The target is mouse B box and SPRY domain-containing protein (Bspry): SPLLTQLWAASVLGSLSGVEEVLIDERTVSPLLHLSEDRRTLTFIAKKSKVCSDEPERFDHWPNALAATAFQTGLHAWIVNVKHSCAYKVGVASDQLPRKGSGNDCRLGHNAFSWVFSRYDQEFCFSHNGYHEPLPLLRCPAQLGMLLDLQAGELVFYEPASGTVLHIHRASFPQVLFPVFAVADQLISIVRGPLAT

The starting nanobody, numbered sequentially along its chain, is: EVQLVESGGGLVQPGGSLRLSCAASGFTFSSYAMSWVRQAPGKGLEWIGRIYSGGSTYYNPSLKSLVTISRDNSKNTLYLQMNSLRAEDTATYYCARDTGEWYDSSPEYFDYWGQGTTVTVSS

Co-folded model of the target and the binder:
Amino acid sequence: SPLLTQLWAASVLGSLSGVEEVLIDERTVSPLLHLSEDRRTLTFIAKKSKVCSDEPERFDHWPNALAATAFQTGLHAWIVNVKHSCAYKVGVASDQLPRKGSGNDCRLGHNAFSWVFSRYDQEFCFSHNGYHEPLPLLRCPAQLGMLLDLQAGELVFYEPASGTVLHIHRASFPQVLFPVFAVADQLISIVRGPLAT
Amino acid sequence: EVQLVESGGGLVQPGGSLRLSCAASGFTFSSYAMSWVRQAPGKGLEWIGRIYSGGSTYYNPSLKSLVTISRDNSKNTLYLQMNSLRAEDTATYYCARDTGEWYDSSPEYFDYWGQGTTVTVSS
């Protein structure tokens, strides 16, 4: 039932036991970003980095990056500390997301290959395929959790501290999705998830 | 009716400083990002920078060392401080209400514009 599903989700999302180890794929990182040694923190630097710019996987215009692990089936969760940034996007992207150029096909949320929760100053949106749904949040979240259920076709954005669901998107997702990130103010950090070994 | 009115332009000597103001009315100023844009005679538009409602700023990299954008939400006023002015900084300076993202300075993101104030840098 919907109530039991919500109670289960709140239990899983309110603890770190269901949160996966997500690391940024260095090969994808835009030259406008610096990636920390532990592969979890993206810092906006506004100048092109000396990091290898010839990688085919690297975003070269928008300040984007992908995680290294793809999700193909099942239920997945990860958390991003967003308290220091007023300009970011987080969500999922298909492996078909183009990497090169200044067009909307590489701009997260403006194409059919990316699904993102975005912040621009005091405005929050969920964006996909150029459609931008405003999210009337009462306060800026310090952490943003994502829950991806590929069997149910649901992508959930939630606040881990309160368990509050901020947005649910239902769709027929492509079979291969990567966590995706963009930062244009200060930094965001993937929260370390202690997954069972 | 959205209105943006720039002031503070004029003649200034090379090496001088100038502070421009933009008075905003007809909308909730504190809820919008704002930009400064300039146009030198015979040239295209040049984006100077953007300030979010919370005070975070983004600048055109070629101008970053010369300008400071600030805002006073209680007075519905946007400011541009310019230092070490040179003859090439002679332009009409516009404030604009800004719906763009981060460093994206495409003109379609500026949905309302002031009439501009002219700055002339001459010895």

All structures and binding outcomes described here are computed predictions, not experimental measurements.

The first variant, Ala33Ser+Pro61Asp, alters CDR1 and the framework. The starting design has no reliably modelled pose, so neither original residue has assignable contacts. Predicted binding moves in neither direction and remains poor. The variant cannot be placed with confidence either, and the starting design stays the incumbent, the best design so far.

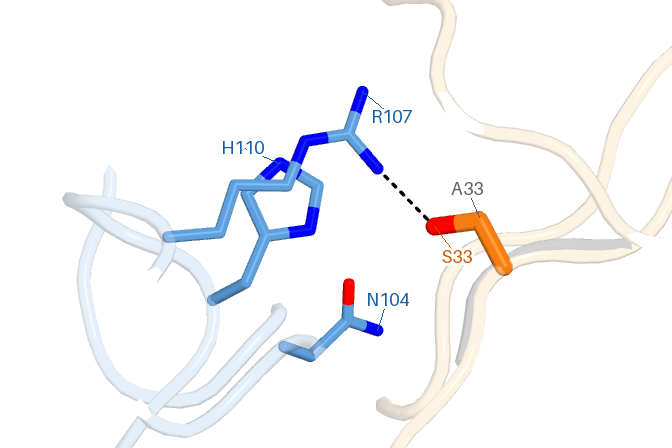
Ala33Ser near target Asn104, Arg107 and His110, with the old binder overlaid on the new pose (old side chain gray, new orange, target residues blue). These views use one predicted model apiece and draw its polar contacts as dashes; some don't hold up in repeat predictions, and the text doesn't count them.

Tyr58Ser+Ser105His+Glu108Asp changes one CDR2 and two CDR3 residues, again without known partners. This variant is predicted to be as poor a binder as the incumbent. Its position on the target is still uncertain, and the substitutions are dropped.

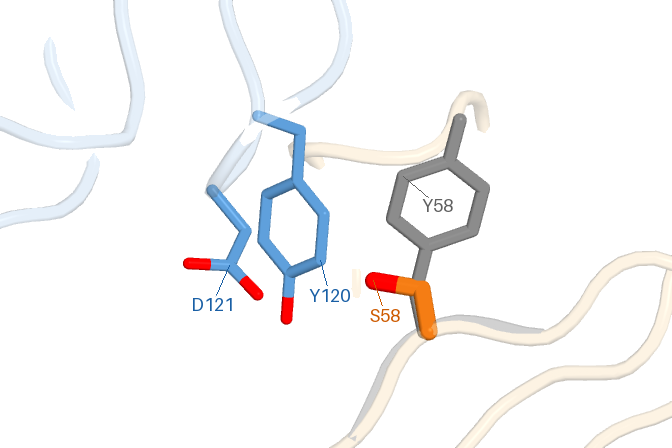
Tyr58Ser near target Tyr120 and Asp121, with the old binder overlaid on the new pose.

Thr99Arg replaces a short, neutral CDR3 residue, also without assignable contacts, with a long cationic one. With it in place, the binder is predicted to far outperform the incumbent. A well-defined pose emerges in which Arg99 forms a salt bridge with target Glu123, a charge pair that plausibly anchors the loop. The substitution is carried forward.

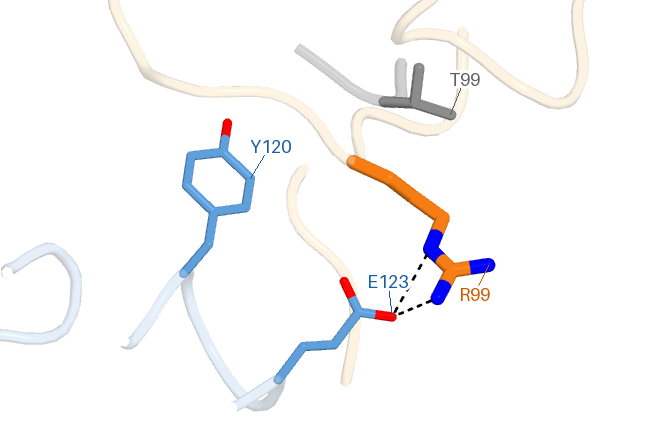
Thr99Arg with target Tyr120 and Glu123.

Tyr58Ser+Arg99Thr changes both that arginine and a tyrosine that rests against target Phe44, Ala46 and Asp185, hydrogen bonding to Asp185 and the Gln186 backbone. Its computed binding is far weaker than that of the incumbent, which is retained. No dependable pose remains. Losing the salt bridge could suffice to explain this, since every design with Thr99 lacks a clear pose, although the tyrosine may contribute.

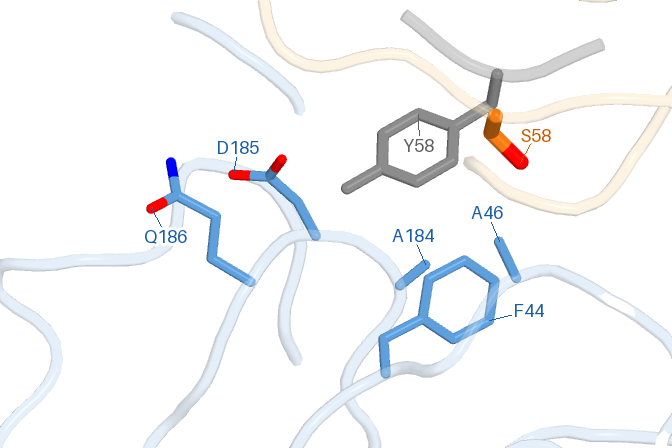
Tyr58Ser with target Phe44, Ala46, Asp185 and Gln186.

Ser31Arg lengthens a CDR1 residue that only grazes target Asp121 and Gln122. Under this substitution, predicted binding is better, and the variant becomes the incumbent. Arg31 hydrogen bonds to target Gln122, probably because it spans a gap that serine cannot. The gain comes even though binder Tyr58 loses its contacts with target Asp185 and Gln186.

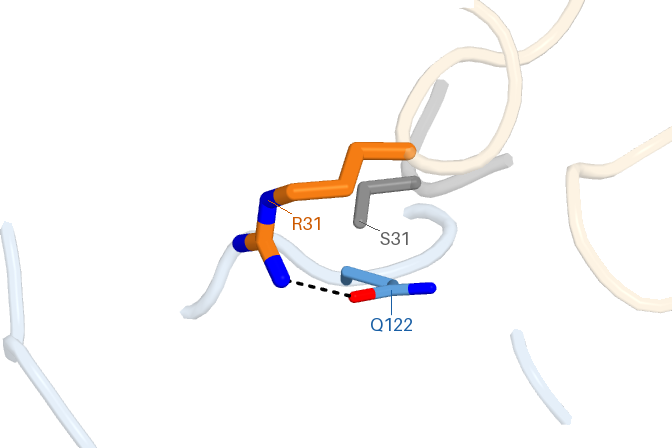
Ser31Arg with target Gln122.

Ser56Asn+Gly100Glu+Glu101Gly alters CDR2 and swaps two CDR3 neighbours. Beforehand, Ser56 hydrogen bonds to target Asp185, Gly100 brushes target Tyr120, and Glu101 forms salt bridges with target Lys89 and Arg107 and a hydrogen bond with His110. The predicted effect on binding is favorable, and all three substitutions are kept.

Glu100 now pairs with target Lys89, makes a backbone hydrogen bond to Arg107 and lies against Tyr120, while binder Gly101 adds a backbone hydrogen bond to that same tyrosine. Asn56 preserves the bond to target Asp185, binder Tyr58 regains its own, and binder Tyr52 bonds to the backbone of target Ala184. The swap may keep an acid at the basic patch while glycine lets the loop approach more closely, but no substitution can be credited alone.

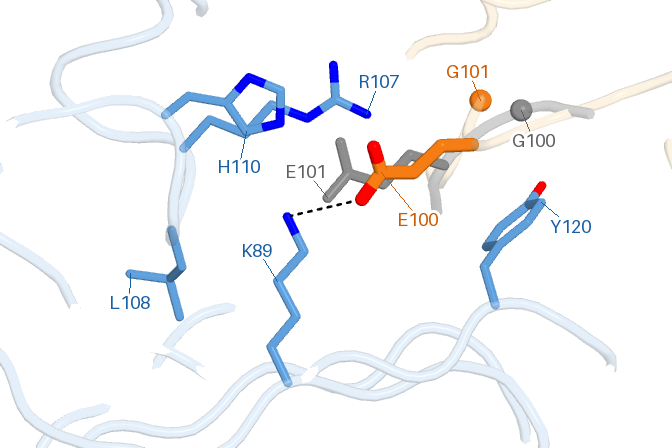
Gly100Glu+Glu101Gly with target Lys89, Arg107, His110 and Tyr120.

Arg50Leu+Tyr58Thr+Glu100Phe replaces an arginine hydrogen bonded to target Tyr120, the tyrosine lying on target Phe44, Ala46 and Asp185, and the glutamate paired with target Lys89. Predicted binding moves downward, so the incumbent stands. Leu50 has no stable partner, Thr58 only skims the surface, and Phe100 leans on target Trp62 and Arg107. The new nonpolar contact apparently fails to repay the lost hydrogen bonds, salt bridge and tyrosine packing.

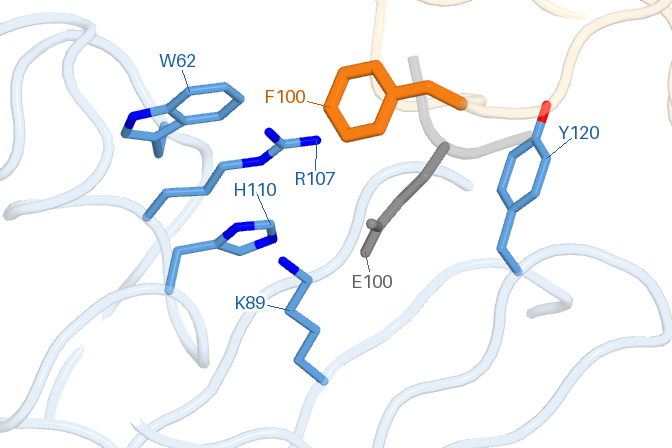
Glu100Phe with target Trp62, Lys89, Arg107 and Tyr120.

Tyr52Arg+Tyr58Asn exchanges two CDR2 aromatics for polar residues. Tyr52 sits against target Cys86, Ala87, Tyr120, Asp121 and Asp185 and bonds to the Ala184 backbone, while binder Tyr58 covers the patch around target Phe44. The variant is predicted to be a far worse binder than the incumbent and is discarded. It has no trustworthy pose, suggesting that one or both rings supply a broad packing surface that the replacements lack.

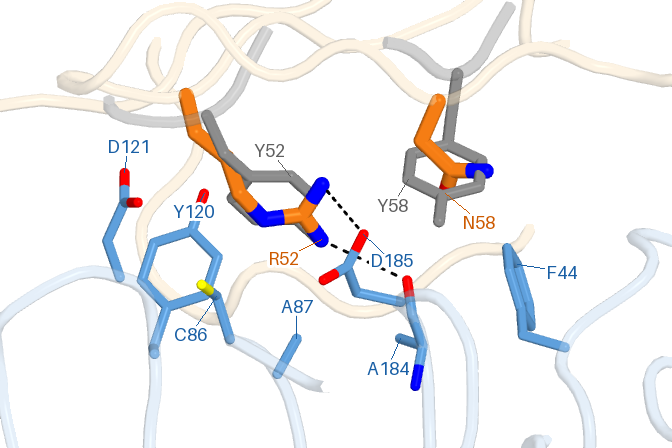
Tyr52Arg+Tyr58Asn with target Phe44, Cys86, Ala87, Tyr120 and Asp185.

Lys64Glu+Ser105Leu+Pro107Thr changes one framework and two CDR3 residues, none in persistent contact with the target. With these in place, the binder slightly outperforms the incumbent in prediction and succeeds it. Glu64 lightly touches target Lys47, whereas binder Leu105 and Thr107 remain unengaged. Reversing a positive charge near a lysine may explain the small gain, although that substitution is not tested alone.

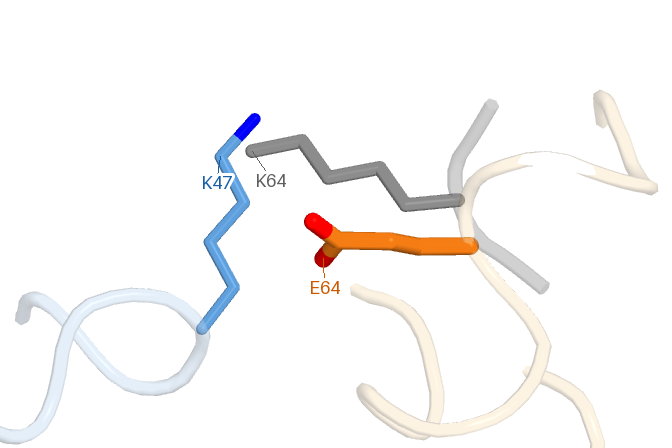
Lys64Glu with target Lys47.

Gly101Glu+Asp104His replaces the glycine whose backbone bonds to target Tyr120 and an aspartate resting on target Trp62. Its modelled binding is far weaker than that of the incumbent, which stays. Glu101 forms salt bridges with target Lys89 and Arg107, and binder His104 hydrogen bonds to target His61, but the pose shifts and CDR1 loses contacts with target Asp121 and Gln122. Glu101 is tolerated earlier beside Gly100, so the trouble may be two glutamates competing for one basic patch, though His104 could also be responsible.

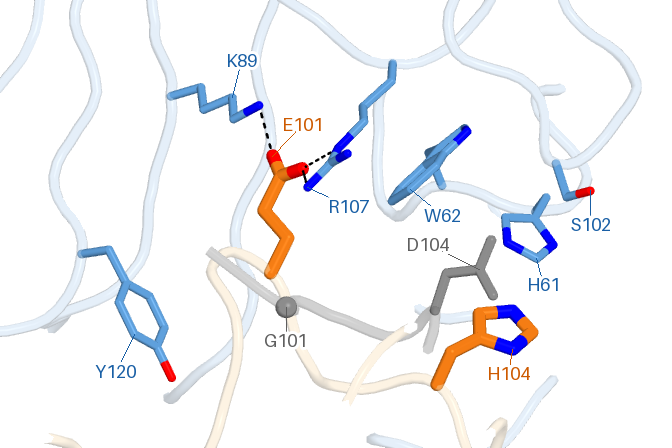
Gly101Glu+Asp104His with target His61, Trp62, Lys89, Arg107 and Tyr120.

Tyr103Ile puts a branched aliphatic side chain in place of a CDR3 ring that contacts target Leu32 and Ala46. Under this substitution, predicted binding is slightly better, and it is carried forward. Ile103 nestles among target Leu32, Phe44, His61, Trp62 and Pro63, although binder Tyr52 loses its bond to target Ala184. The smaller side chain probably fits this largely hydrophobic cluster more closely.

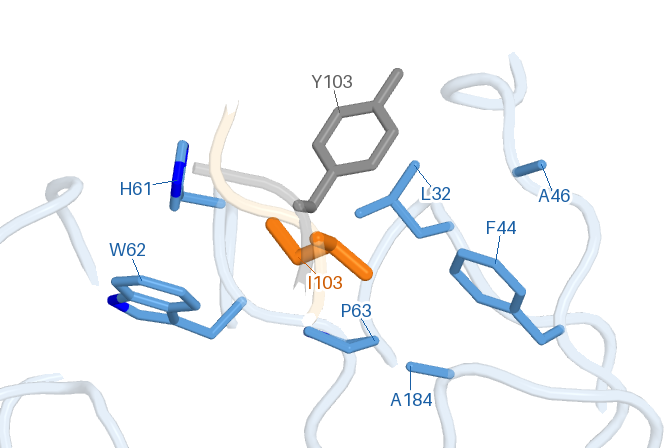
Tyr103Ile with target Leu32, Phe44, Ala46, His61, Trp62 and Pro63.

Ile103Leu+Asp104Tyr+Leu105Asp alters that isoleucine, the aspartate on target Trp62 and an unengaged leucine. The predicted effect on binding is roughly neutral, and the incumbent is kept. Leu103 touches the same residues as isoleucine, suggesting that either aliphatic shape fits. Tyr104 makes no lasting contact, a loss perhaps offset by a hydrogen bond from Asp105 to target His61.

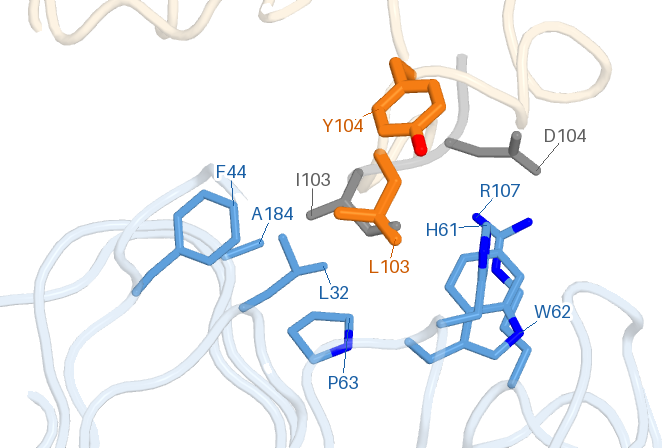
Ile103Leu+Asp104Tyr with target Leu32, Phe44, His61, Trp62 and Pro63.

Tyr52Arg+Ile103Asp introduces charges at two packing positions, one against target Cys86, Ala87 and Tyr120, the other in the cluster around target Trp62. Predicted binding moves steeply downward, and the variant is set aside. It cannot be reliably placed, so its contacts offer no explanation, but burying charge against either surface is likely to be costly.

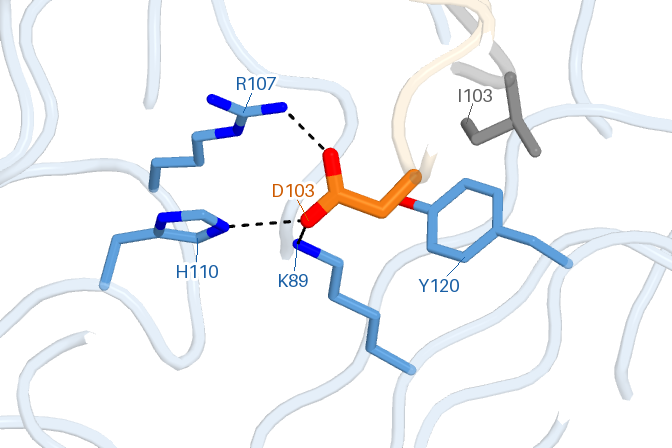
Ile103Asp near target Lys89, Arg107, His110 and Tyr120, with the old binder overlaid on the new pose.

Ser53Lys+Asp104Met replaces a CDR2 serine hydrogen bonded to target Asp121 and Gln122, along with the aspartate on target Trp62. This variant is predicted to be a far worse binder than the incumbent and is not adopted. No clear pose survives. Because position 104 accepts tyrosine in another variant, Lys53 is the likelier cause: despite its complementary charge, it may be too long for the serine's site.

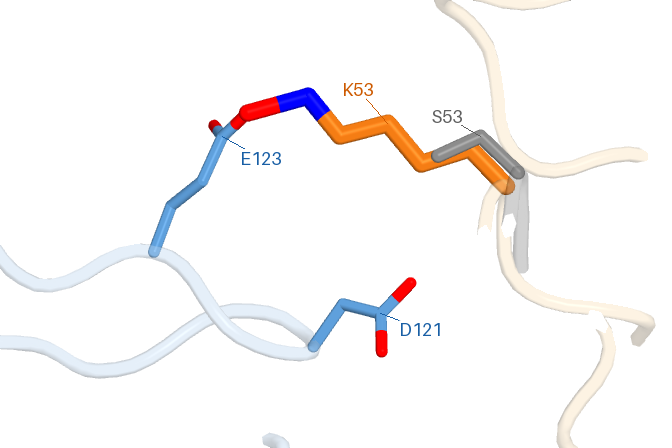
Ser53Lys near target Asp121 and Glu123, with the old binder overlaid on the new pose.

The best design overall carries Ser31Arg+Ser56Asn+Lys64Glu+Thr99Arg+Gly100Glu+Glu101Gly+Tyr103Ile+Ser105Leu+Pro107Thr. It has a confidently modelled interface and is predicted to bind far better than the starting nanobody.

Its sequence is: EVQLVESGGGLVQPGGSLRLSCAASGFTFSRYAMSWVRQAPGKGLEWIGRIYSGGNTYYNPSLESLVTISRDNSKNTLYLQMNSLRAEDTATYYCARDREGWIDLSTEYFDYWGQGTTVTVSS

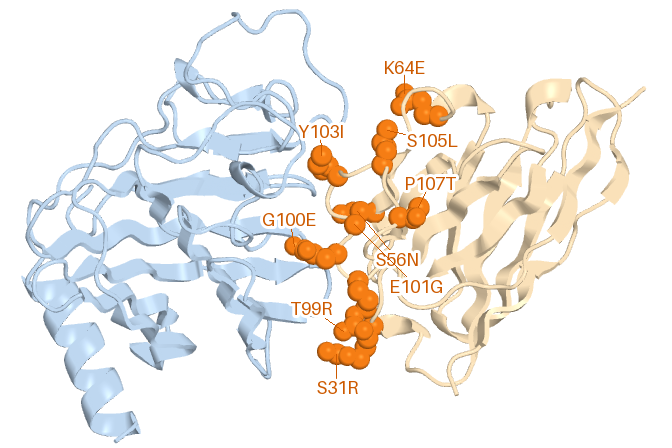
The final complex, with the target pale blue, the binder pale orange and side chains that differ from the start as orange spheres.

Against Bspry, the predictions favor a CDR3 that matches two oppositely charged sites: Arg99 for target Glu123, the clearest single gain, and Glu100, followed by glycine, for target Lys89 and Arg107. Hydrophobic packing comes next along the loop. Binder Trp102, never varied, contacts a broad target surface including Trp62, Pro63, Tyr88 and Tyr120, and position 103 suits an aliphatic side chain.

In CDR2, the predictions favor tyrosines at 52 and 58, with Arg50, a small Ser53 and Asn56 hydrogen bonding to target Tyr120, Asp121 and Asp185, respectively. Elsewhere, binder Arg31 reaches target Gln122, and binder Glu64 forms a salt bridge with target Lys47 in the final model. The changes to avoid, inferred from combined substitutions, are removing the CDR3 salt bridges, shrinking Tyr58, placing charge at 52 or 103, adding bulk at 53, and putting glutamates at both 100 and 101.